Reading an antibody interface with a nucleoside-triphosphatase

How does an antibody hold a surface where charged side chains alternate with glycines, which offer only backbone? Burying a polar group costs it contact with water, and every added side chain must find room. That is the problem posed by this patch of loops and helices on nucleoside-triphosphatase ENH03_00725, from the TACK group. All structures and outcomes here are computational predictions, untested by experiment.

The target, possibly one domain of the protein: MEQTKDNKRHVFLTGPPRIGKTTVILKVIGRLRLKGVKIGGMISREILEEGRRVGFKIIDLKANREGILAHVKQKSGPRVGKYRVCLKDLDEIGARAILEACREASLIVIDEVGPMELYSREFKKAVSEALDSGKIVLGTIHYRARTAFTNSIRGRGDVDLIEVTYENRDRLPERITREILERINEAGGG

The starting antibody Fv: VH: DVKLQESGGGSVKLGGSLKLSCVVSGFTFSNFFMSWVRQTPEKRLELVAVIDNKGTKTYYPDNVKGRFTISRDNAENTLYLQMSSLKSEDTALYYCARQAGYLVIFAYWGQGTSVTVSS VL: DIQLTQSPASLAVSLGQRATISCRASQSNSESVSKNIHWYQHKPGQPPKLLIKYVSQLQSGVPARFSGSGSGTDFTLNIHPVEEEDTATYYCQHSRRYPATFGGGTKLEIK

Here is the predicted structure of the unmutated complex.
């Protein structure tokens, strides 16, 4: 068994809003699925009504179940800007998808570790278990979030933290796909 | 609750053999790398062996390589250490530990099983 | 191999005072152990307990009187205020590459 020169296992993308972090993630997922990699976890997507963002949804990547991460019409839960977080859906769909991926997937996707998600204790537990498993996490971390939890992820010796920029975003899907395939093969897969 | 329980320690003559076991519960065993770590009579801690989550890749430091074999049975939630050609310097308290993937960090340990190698 | 040298080998500290334990890493010219230093507490009759990972990150359930710091090749564990239950041997450990090695240990006694 060899350790790599940089000891990196997990890949986390960061960068300003709308730079294309989720697009990079989705392109990597597509390429890895064509290679037969079993992928689980969660992503988030904006919810638009009449062209305006009114919230965010959570998508379980294996089951394609959807729930509300946060919404302007949400009546209860922690507030982030004009949105309230739906902790029930975050726990039952998001955190559950991560934990199921720890058991069943070869790659665990977590998009995003950010201010909304950090209100959930169950989400944070699921992320920690995924990172400490023998499996690779491909995730995103909020550009500005500097909490004890996010700093612990950024400070892990096995996390490759990549800032997405206009200059690199078109090359990142191929690079990340190749690196993940190499790392999965080194661990004997999952 | 995560639990690790070692067994199989004892006294053995120089050049002898001994097999240690570690039964685990409270987590999905097949997701985690596992390690054996020993504490010598001089109170030094030493990594002894590492096995990946599927049992296909292993690591041994030079002082035990060729003499010790780590293995696992994921269906039985059990980790093993086969020790052969035992030397006096192998006298130690042997711990089973759960490893955080490729990071050699141990948040969960068993209670240890004692091995004494005598002439 | 990366060697970790702890100092002092032992110390006695009065209840309520500060204990400071040092760990120095050997390294080749091109490599750094930064971020990959961890600290364990070991009491007789118990398994080692992870206190601090990645230099300064407190493990869940560990009291805030434990703290870690350092960079380059020099790392420190601080215990303040020291309590009776802190009597133990403390080890630093690196996880940069195999073999991951431990420091020689520092025995802390309460006066």
């Amino acid at each position: 068994m060899e350790q790599t020169k940089d000891n990196k296992r997990h890949v986390f993308l960061t960068g300003p809003p709308r730079i294309g972090k989720t697009t990079v993630i989705l392109k990597v997922i597509g390429r890895l699925r064509l290679k037969g990699v079993k992928i689980g976890g969660m992503i988030s997507r904006e919810i638009l009504e009449e062209g305006r963002r009114v919230g965010f949804k959570i998508i379980d990547l294996k089951a394609n179940r959807e729930g509300i991460l946060a919404h302007v019409k949400q009546k209860s839960g922690p507030r982030v800007g004009k949105y309230r977080v739906c902790l029930k859906d975050l726990d039952e769909i998001g955190a559950r998808a991560i934990l199921e991926a720890c058991r069943e997937a070869s790659l665990i996707v977590i998009d995003e570790v950010g201010p909304m998600e950090l209100y959930s204790r169950e989400f944070k537990k699921a992320v920690s278990e995924a990172l400490d498993s023998g499996k690779i996490v491909l995730g995103t971390i909020h550009y500005r979030a500097r909490t004890a939890f996010t700093n612990s992820i950024r400070g892990r010796g096995d996390v490759d933290l990549i800032e997405v920029t206009y200059e690199n975003r078109d090359r990142l899907p191929e690079r990340i796909t190749r690196e993940i395939l190499e790392r999965i093969n080194e661990a004997g897969g999952g | 609750d995560v639990k690790l329980q070692e067994s199989g320690g004892g006294s053995v003559k120089l050049g002898g053999s001994l097999k240690l076991s570690c039964v685990v519960s409270g987590f999905t065993f097949s997701n985690f790398f596992m390690s054996w770590v020993r504490q010598t009579p001089e109170k030094r801690l030493e990594l002894v062996a590492v096995i990946d989550n599927k049992g296909t890749k292993t690591y041994y430091p030079d002082n035990v390589k060729g003499r010790f074999t780590i293995s696992r049975d994921n269906a039985e939630n059990t980790l093993y250490l086969q020790m052969s050609s035992l030397k006096s310097e192998d006298t130690a308290l042997y711990y089973c530990a759960r490893q955080a993937g490729y990071l050699v960090i141990f948040a969960y340990w068993g209670q240890g099983t004692s091995v004494t190698v005598s002439s | 191999d990366i060697q970790l040298t702890q100092s002092p080998a032992s110390l006695a500290v009065s209840l309520g005072q500060r204990a400071t334990i040092s760990c120095r890493a050997s390294q080749s010219n091109s490599e750094s152990v930064s971020k990959n230093i961890h600290w364990y507490q070991h009491k007789p009759g118990q398994p080692p307990k992870l206190l601090i990972k990645y230099v300064s990150q407190l493990q869940s359930g560990v009291p805030a009187r434990f703290s870690g710091s350092g960079s380059g090749t020099d790392f420190t564990l601080n215990i303040h205020p020291v309590e009776e239950e802190d009597t133990a041997t403390y080890y630093c450990q690196h996880s940069r590459r195999y073999p991951a090695t431990f420091g020689g240990g520092t025995k802390l006694e309460i006066k």

Numbering is sequential along each chain. Antibody residues carry VH or VL, and unprefixed residues are the target's. Each step is compared with the baseline, the best design so far.

After VH F33V, how well does the antibody bind? Far less well, the prediction says, so the baseline stays. The CDR-H1 phenylalanine rests against M1 and G134, whereas the valine variant has no reliable placement on the target. A short, branched side chain probably cannot replace the ring's broad face.

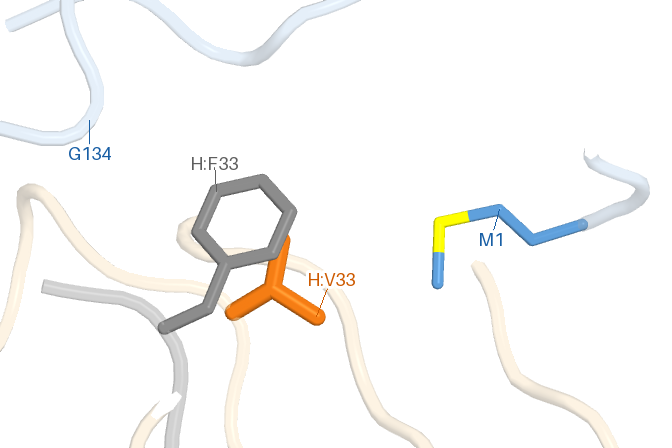
VH F33V near M1 and G134, with the old side chain gray, the new one orange and target residues blue. These views use one predicted model apiece and draw its polar contacts as dashes; the discussion ignores those that don't recur across predictions.

Judge VH T56F: does predicted binding drop? Yes, sharply, and the mutation is discarded. This CDR-H2 threonine has no consistent contact with the target, yet phenylalanine leaves the docking uncertain. The contacts do not explain the loss.

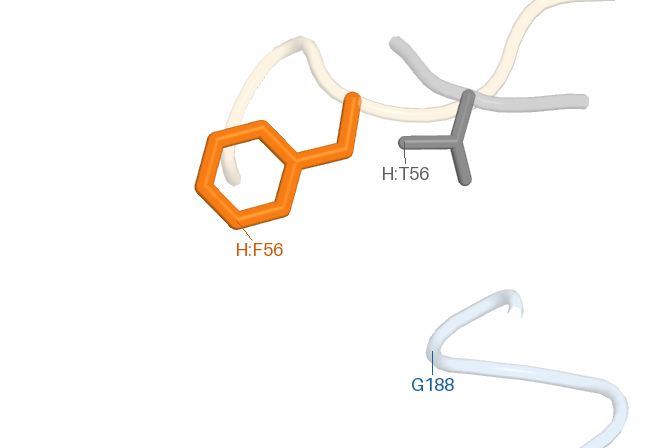
VH T56F with target G188.

What would you expect from VH Y102F? Expect stronger binding, probably, and this becomes the baseline. The CDR-H3 tyrosine lies against R9 and A187 and hydrogen-bonds to the backbone of E186 and A187. Phenylalanine instead meets K8, H10, G134, K135 and I136, while VH L103 gains contact with G157. Losing the hydroxyl may free the ring to settle among less polar atoms, including those of the lysine stems.

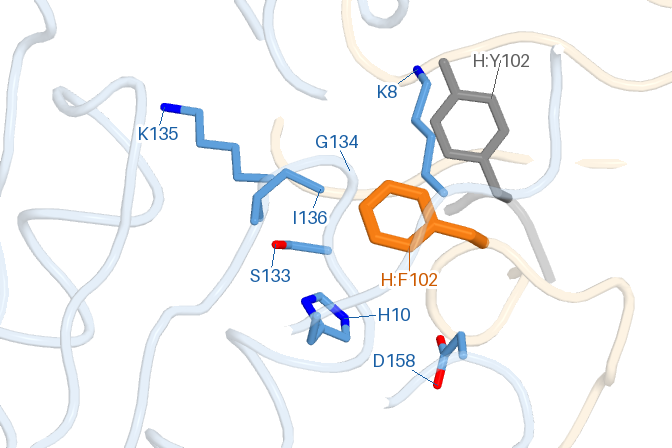
VH Y102F with target K8, H10, G134, K135 and I136.

After VH L103F + VL K35Q + VL N36S, how does binding fare? It is predicted to be much weaker, and none is kept. The CDR-H3 leucine sits against G157 and D158, while in CDR-L1 the lysine grazes R154 through G157 and the asparagine grazes G157. The variant has no dependable pose. Crowding by the ring or loss of the positive charge could matter, but the three mutations cannot be separated.

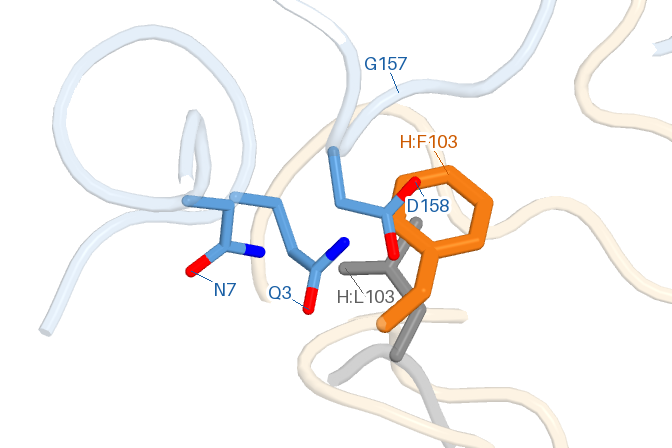
VH L103F with target Q3, N7, G157 and D158.

Judge VH G101F + VL R96I + VL Y98A: does modelled binding drop? Yes, steeply, so the baseline stands. The CDR-H3 glycine makes a backbone-to-backbone hydrogen bond with D132, while the two CDR-L3 residues lack stable contacts in this baseline. No convincing complex emerges. A ring may not fit where backbones approach so closely, though the other mutations could contribute.

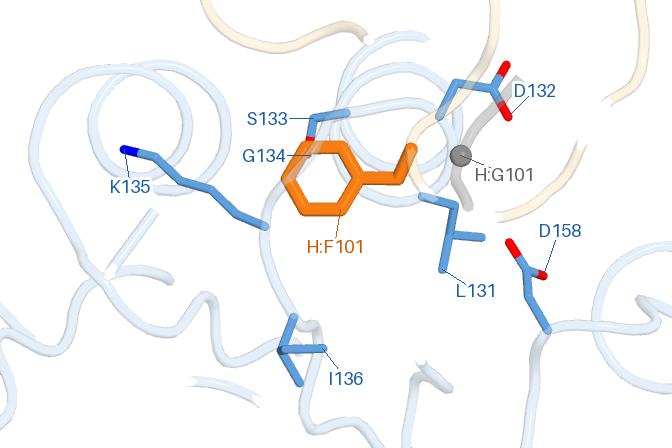
VH G101F laid onto the earlier design's pose, around target L131 through I136 and D158.

What would you expect from VH G101F + VL R96L? Expect much weaker binding, likely, and both are dropped. The complex is again unresolved, even with VL Y98 intact. That adds suspicion to replacing the glycine beside D132, but both variants also swap VL R96 for a hydrophobic residue, so neither isolates the cause.

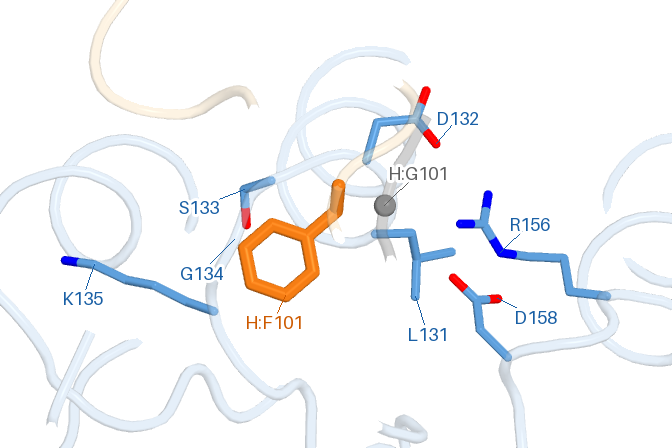
VH G101F laid onto the earlier design's pose, around target L131 through K135, R156 and D158.

After VH N53R + VL N36F, how well does it bind? Probably far better, and both enter the baseline. The asparagines only brush G134 and G157, respectively. In CDR-H2, arginine now hydrogen-bonds to the G134 backbone and lies against G134 and K135, despite sharing the lysine's charge. The VL phenylalanine covers N7 and G157. Nearby, VH F32 and VH F33 gain contact with S133 and A187 respectively, and CDR-H1 lets go of E129. Both larger side chains plausibly fill empty space, but their shares are unknown.

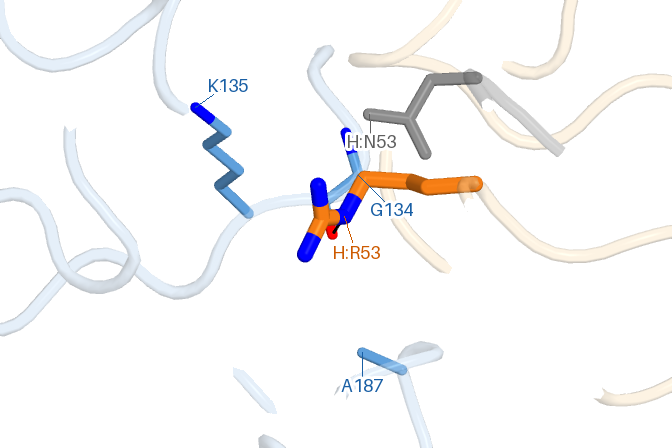
VH N53R with target G134, K135 and A187.

Judge VH F33Y: does predicted binding drop? No, it holds about steady, and the baseline is unchanged. Tyrosine keeps the contacts with M1 and G134 but loses A187. Set beside the valine result, this suggests that the ring matters and the hydroxyl is merely tolerated.

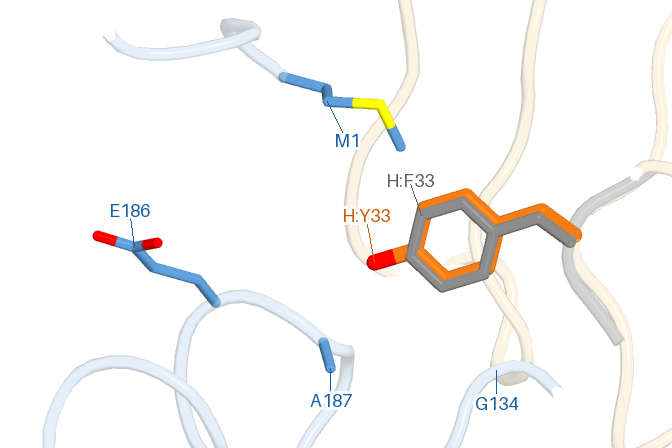
VH F33Y with target M1, G134, E186 and A187.

What would you expect from VH F33Y + VH D52N + VH F106L? Expect stronger binding, probably, and all three carry forward. The tyrosine touches G134 and A187, without M1. In CDR-H2, asparagine retains aspartate's contact with A187 and trades a hydrogen bond to the G188 backbone for one to the E186 backbone. VH R53 gains bonds to the A187 and G189 backbones, and VL Y54 bonds to D158. CDR-H3 position 106 has no lasting contact either way. Since the tyrosine alone changes little, a neutral hydrogen-bond donor near acidic E186 is an appealing explanation, though an indirect effect of the leucine remains possible.

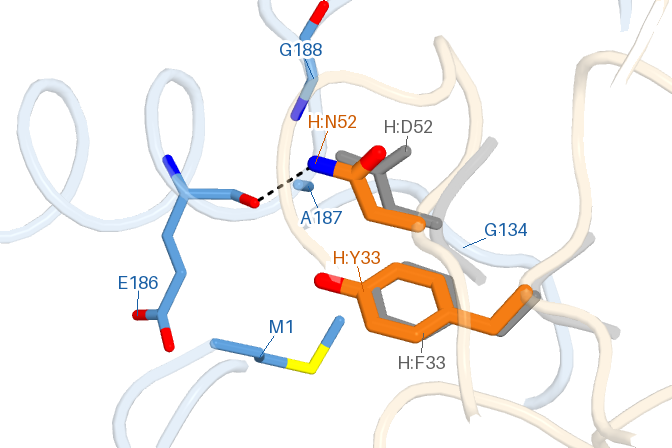
VH F33Y + VH D52N with target M1, G134, E186, A187 and G188.

After VH R53L, how does binding compare? It is predicted to improve, giving a new baseline. Leucine gives up arginine's hydrogen bonds to G134 and G189, nestles against G134 and A187, and keeps the backbone bond to A187. VH N52 adds a bond to the A187 backbone and VL Y54 one to R156, while VH F102 loses H10, G134 and K135. Removing a positive charge beside K135 while covering two small residues seems to outweigh the lost bonds.

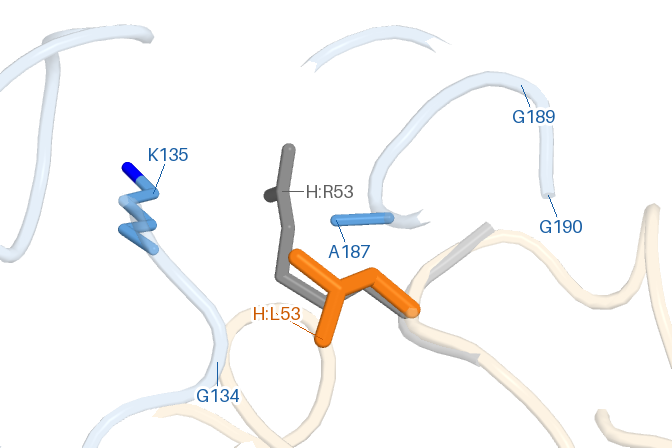
VH R53L with target G134, K135, A187, G189 and G190.

Judge VH N31L: does computed binding drop? No, it stays roughly level, and the asparagine remains. Leucine exchanges this CDR-H1 residue's hydrogen bond to the C102 backbone for contact with C102 and R103, and the backbone bond to G134 survives. The gain and loss apparently cancel.

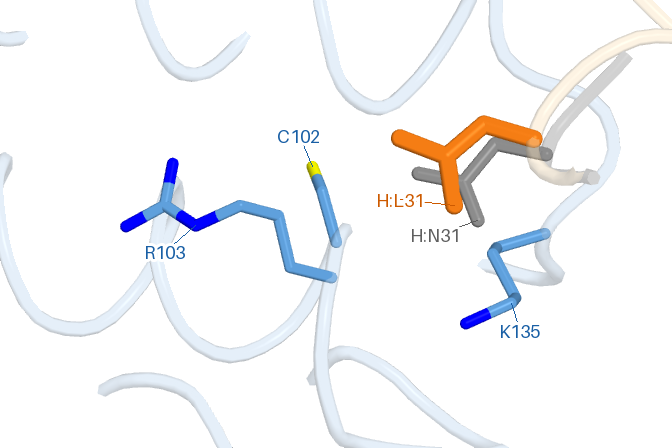
VH N31L with target C102, R103 and K135.

What would you expect from VH F32S + VH L53V + VL Y54R? Expect far weaker binding, likely, so none is adopted. In the baseline, the CDR-H1 phenylalanine covers S133, the leucine covers G134 and A187, and the CDR-L2 tyrosine lies on R156 and G157, hydrogen-bonding to the former. The variant cannot be placed with confidence. Two side chains shrink and an arginine arrives near R156, and any of these could hurt.

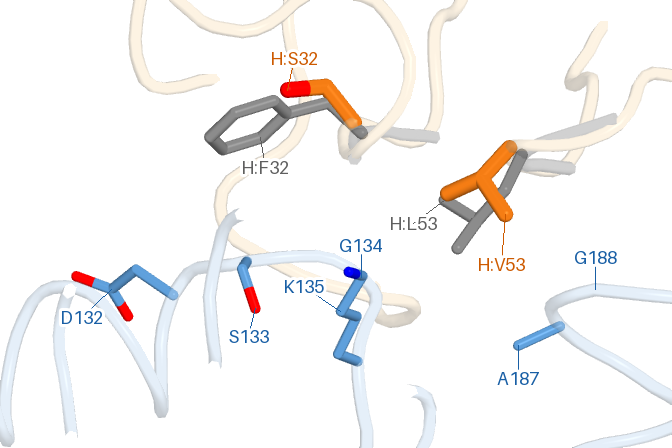
VH L53V + VH F32S laid onto the earlier design's pose, with target D132 through K135, A187 and G188.

After VH N52L + VH A100L + VH F102Y, how well does it bind? Probably less well, and the baseline holds. VH L52 still touches A187 but lacks asparagine's bonds to the E186 and A187 backbones. In CDR-H3, position 100 stays against D132 and position 102 against R9. M1 loses VH Y33 and VH K57 and gains VH Y59. The missing bonds are a plausible cause, but the step also restores the tyrosine that fared worse earlier.

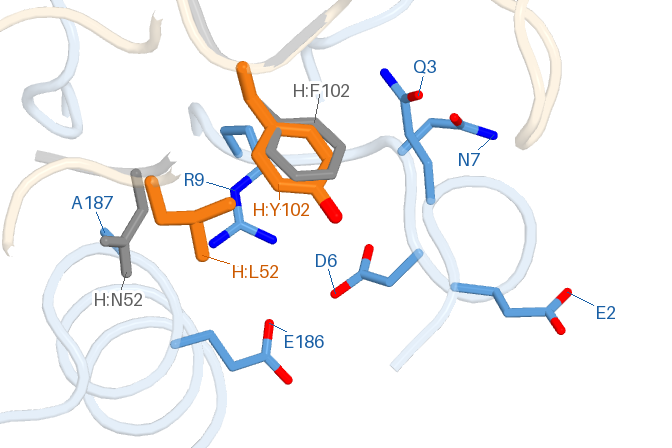
VH N52L + VH F102Y with target E2, Q3, D6, N7, R9, E186 and A187.

Judge VH T28V + VH Y33K: does predicted binding drop? Yes, heavily, and both are set aside. The CDR-H1 threonine only skims R103, whereas the tyrosine contacts M1, G134 and A187 in this baseline. Neither replacement keeps a stable contact, and VL Y98 also loses M1. Exchanging the ring for a flexible, charged chain is the likelier cause, consistent with VH F33V, though it is not isolated here.

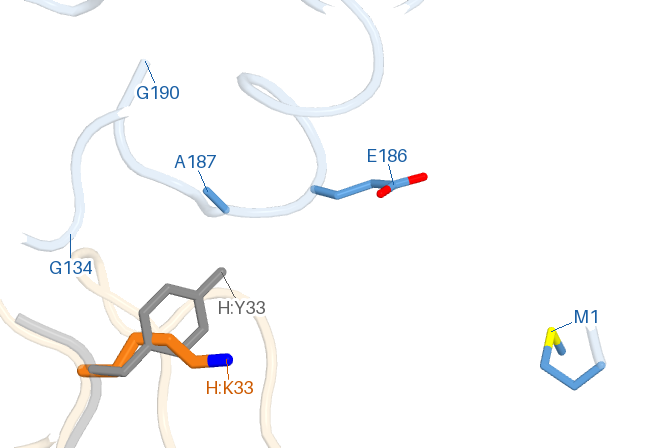
VH Y33K with target M1, G134, E186, A187 and G190.

What would you expect from VL Q57S? Expect roughly unchanged binding in the prediction, so glutamine stays. This CDR-L2 residue rests on S152 and hydrogen-bonds to its backbone, while the shorter serine hardly reaches it. That contact seems to contribute little.

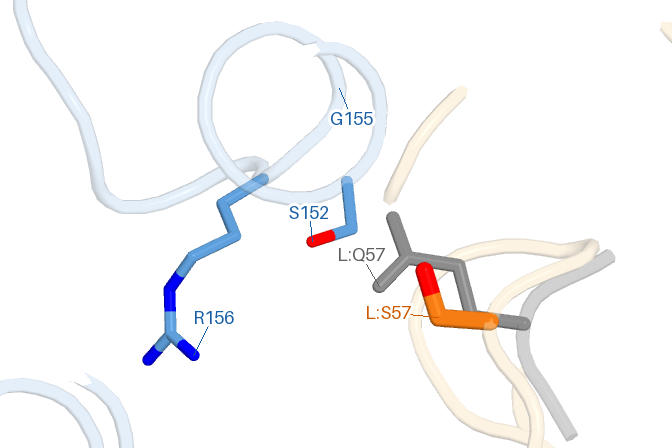
VL Q57S with target S152, G155 and R156.

The best design overall carries VH F33Y + VH D52N + VH N53L + VH Y102F + VH F106L + VL N36F. It is predicted to bind far better than the start, with a confidently modelled interface.

Its sequence: VH: DVKLQESGGGSVKLGGSLKLSCVVSGFTFSNFYMSWVRQTPEKRLELVAVINLKGTKTYYPDNVKGRFTISRDNAENTLYLQMSSLKSEDTALYYCARQAGFLVILAYWGQGTSVTVSS VL: DIQLTQSPASLAVSLGQRATISCRASQSNSESVSKFIHWYQHKPGQPPKLLIKYVSQLQSGVPARFSGSGSGTDFTLNIHPVEEEDTATYYCQHSRRYPATFGGGTKLEIK

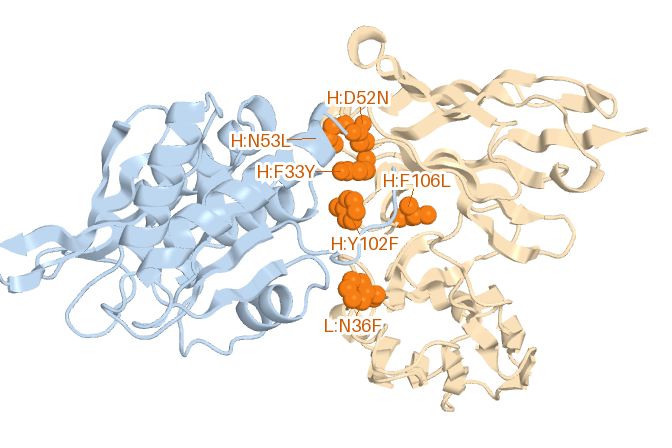
The final complex, with the target pale blue, the antibody pale orange and side chains that differ from the start as orange spheres.

What does this target want? The predictions favor uncharged side chains around M1, G134 and A187: an aromatic ring at VH 33 and leucine at VH 53. They also favor phenylalanine over tyrosine at VH 102, which ends up against R9. With less certainty, because the evidence comes from combined mutations, they favor asparagine at VH 52 to bond with the E186 and A187 backbones, phenylalanine at VL 36 over N7 and G157, and keeping glycine at VH 101 beside D132 and the rings of VH F32 and VL Y54. VH 31 and VL 57 each tolerate the substitution tried. The predictions argue against shrinking the ring at VH 33, placing positive charge beside K135, and adding a bulky ring at VH 56 or, more tentatively, VH 101.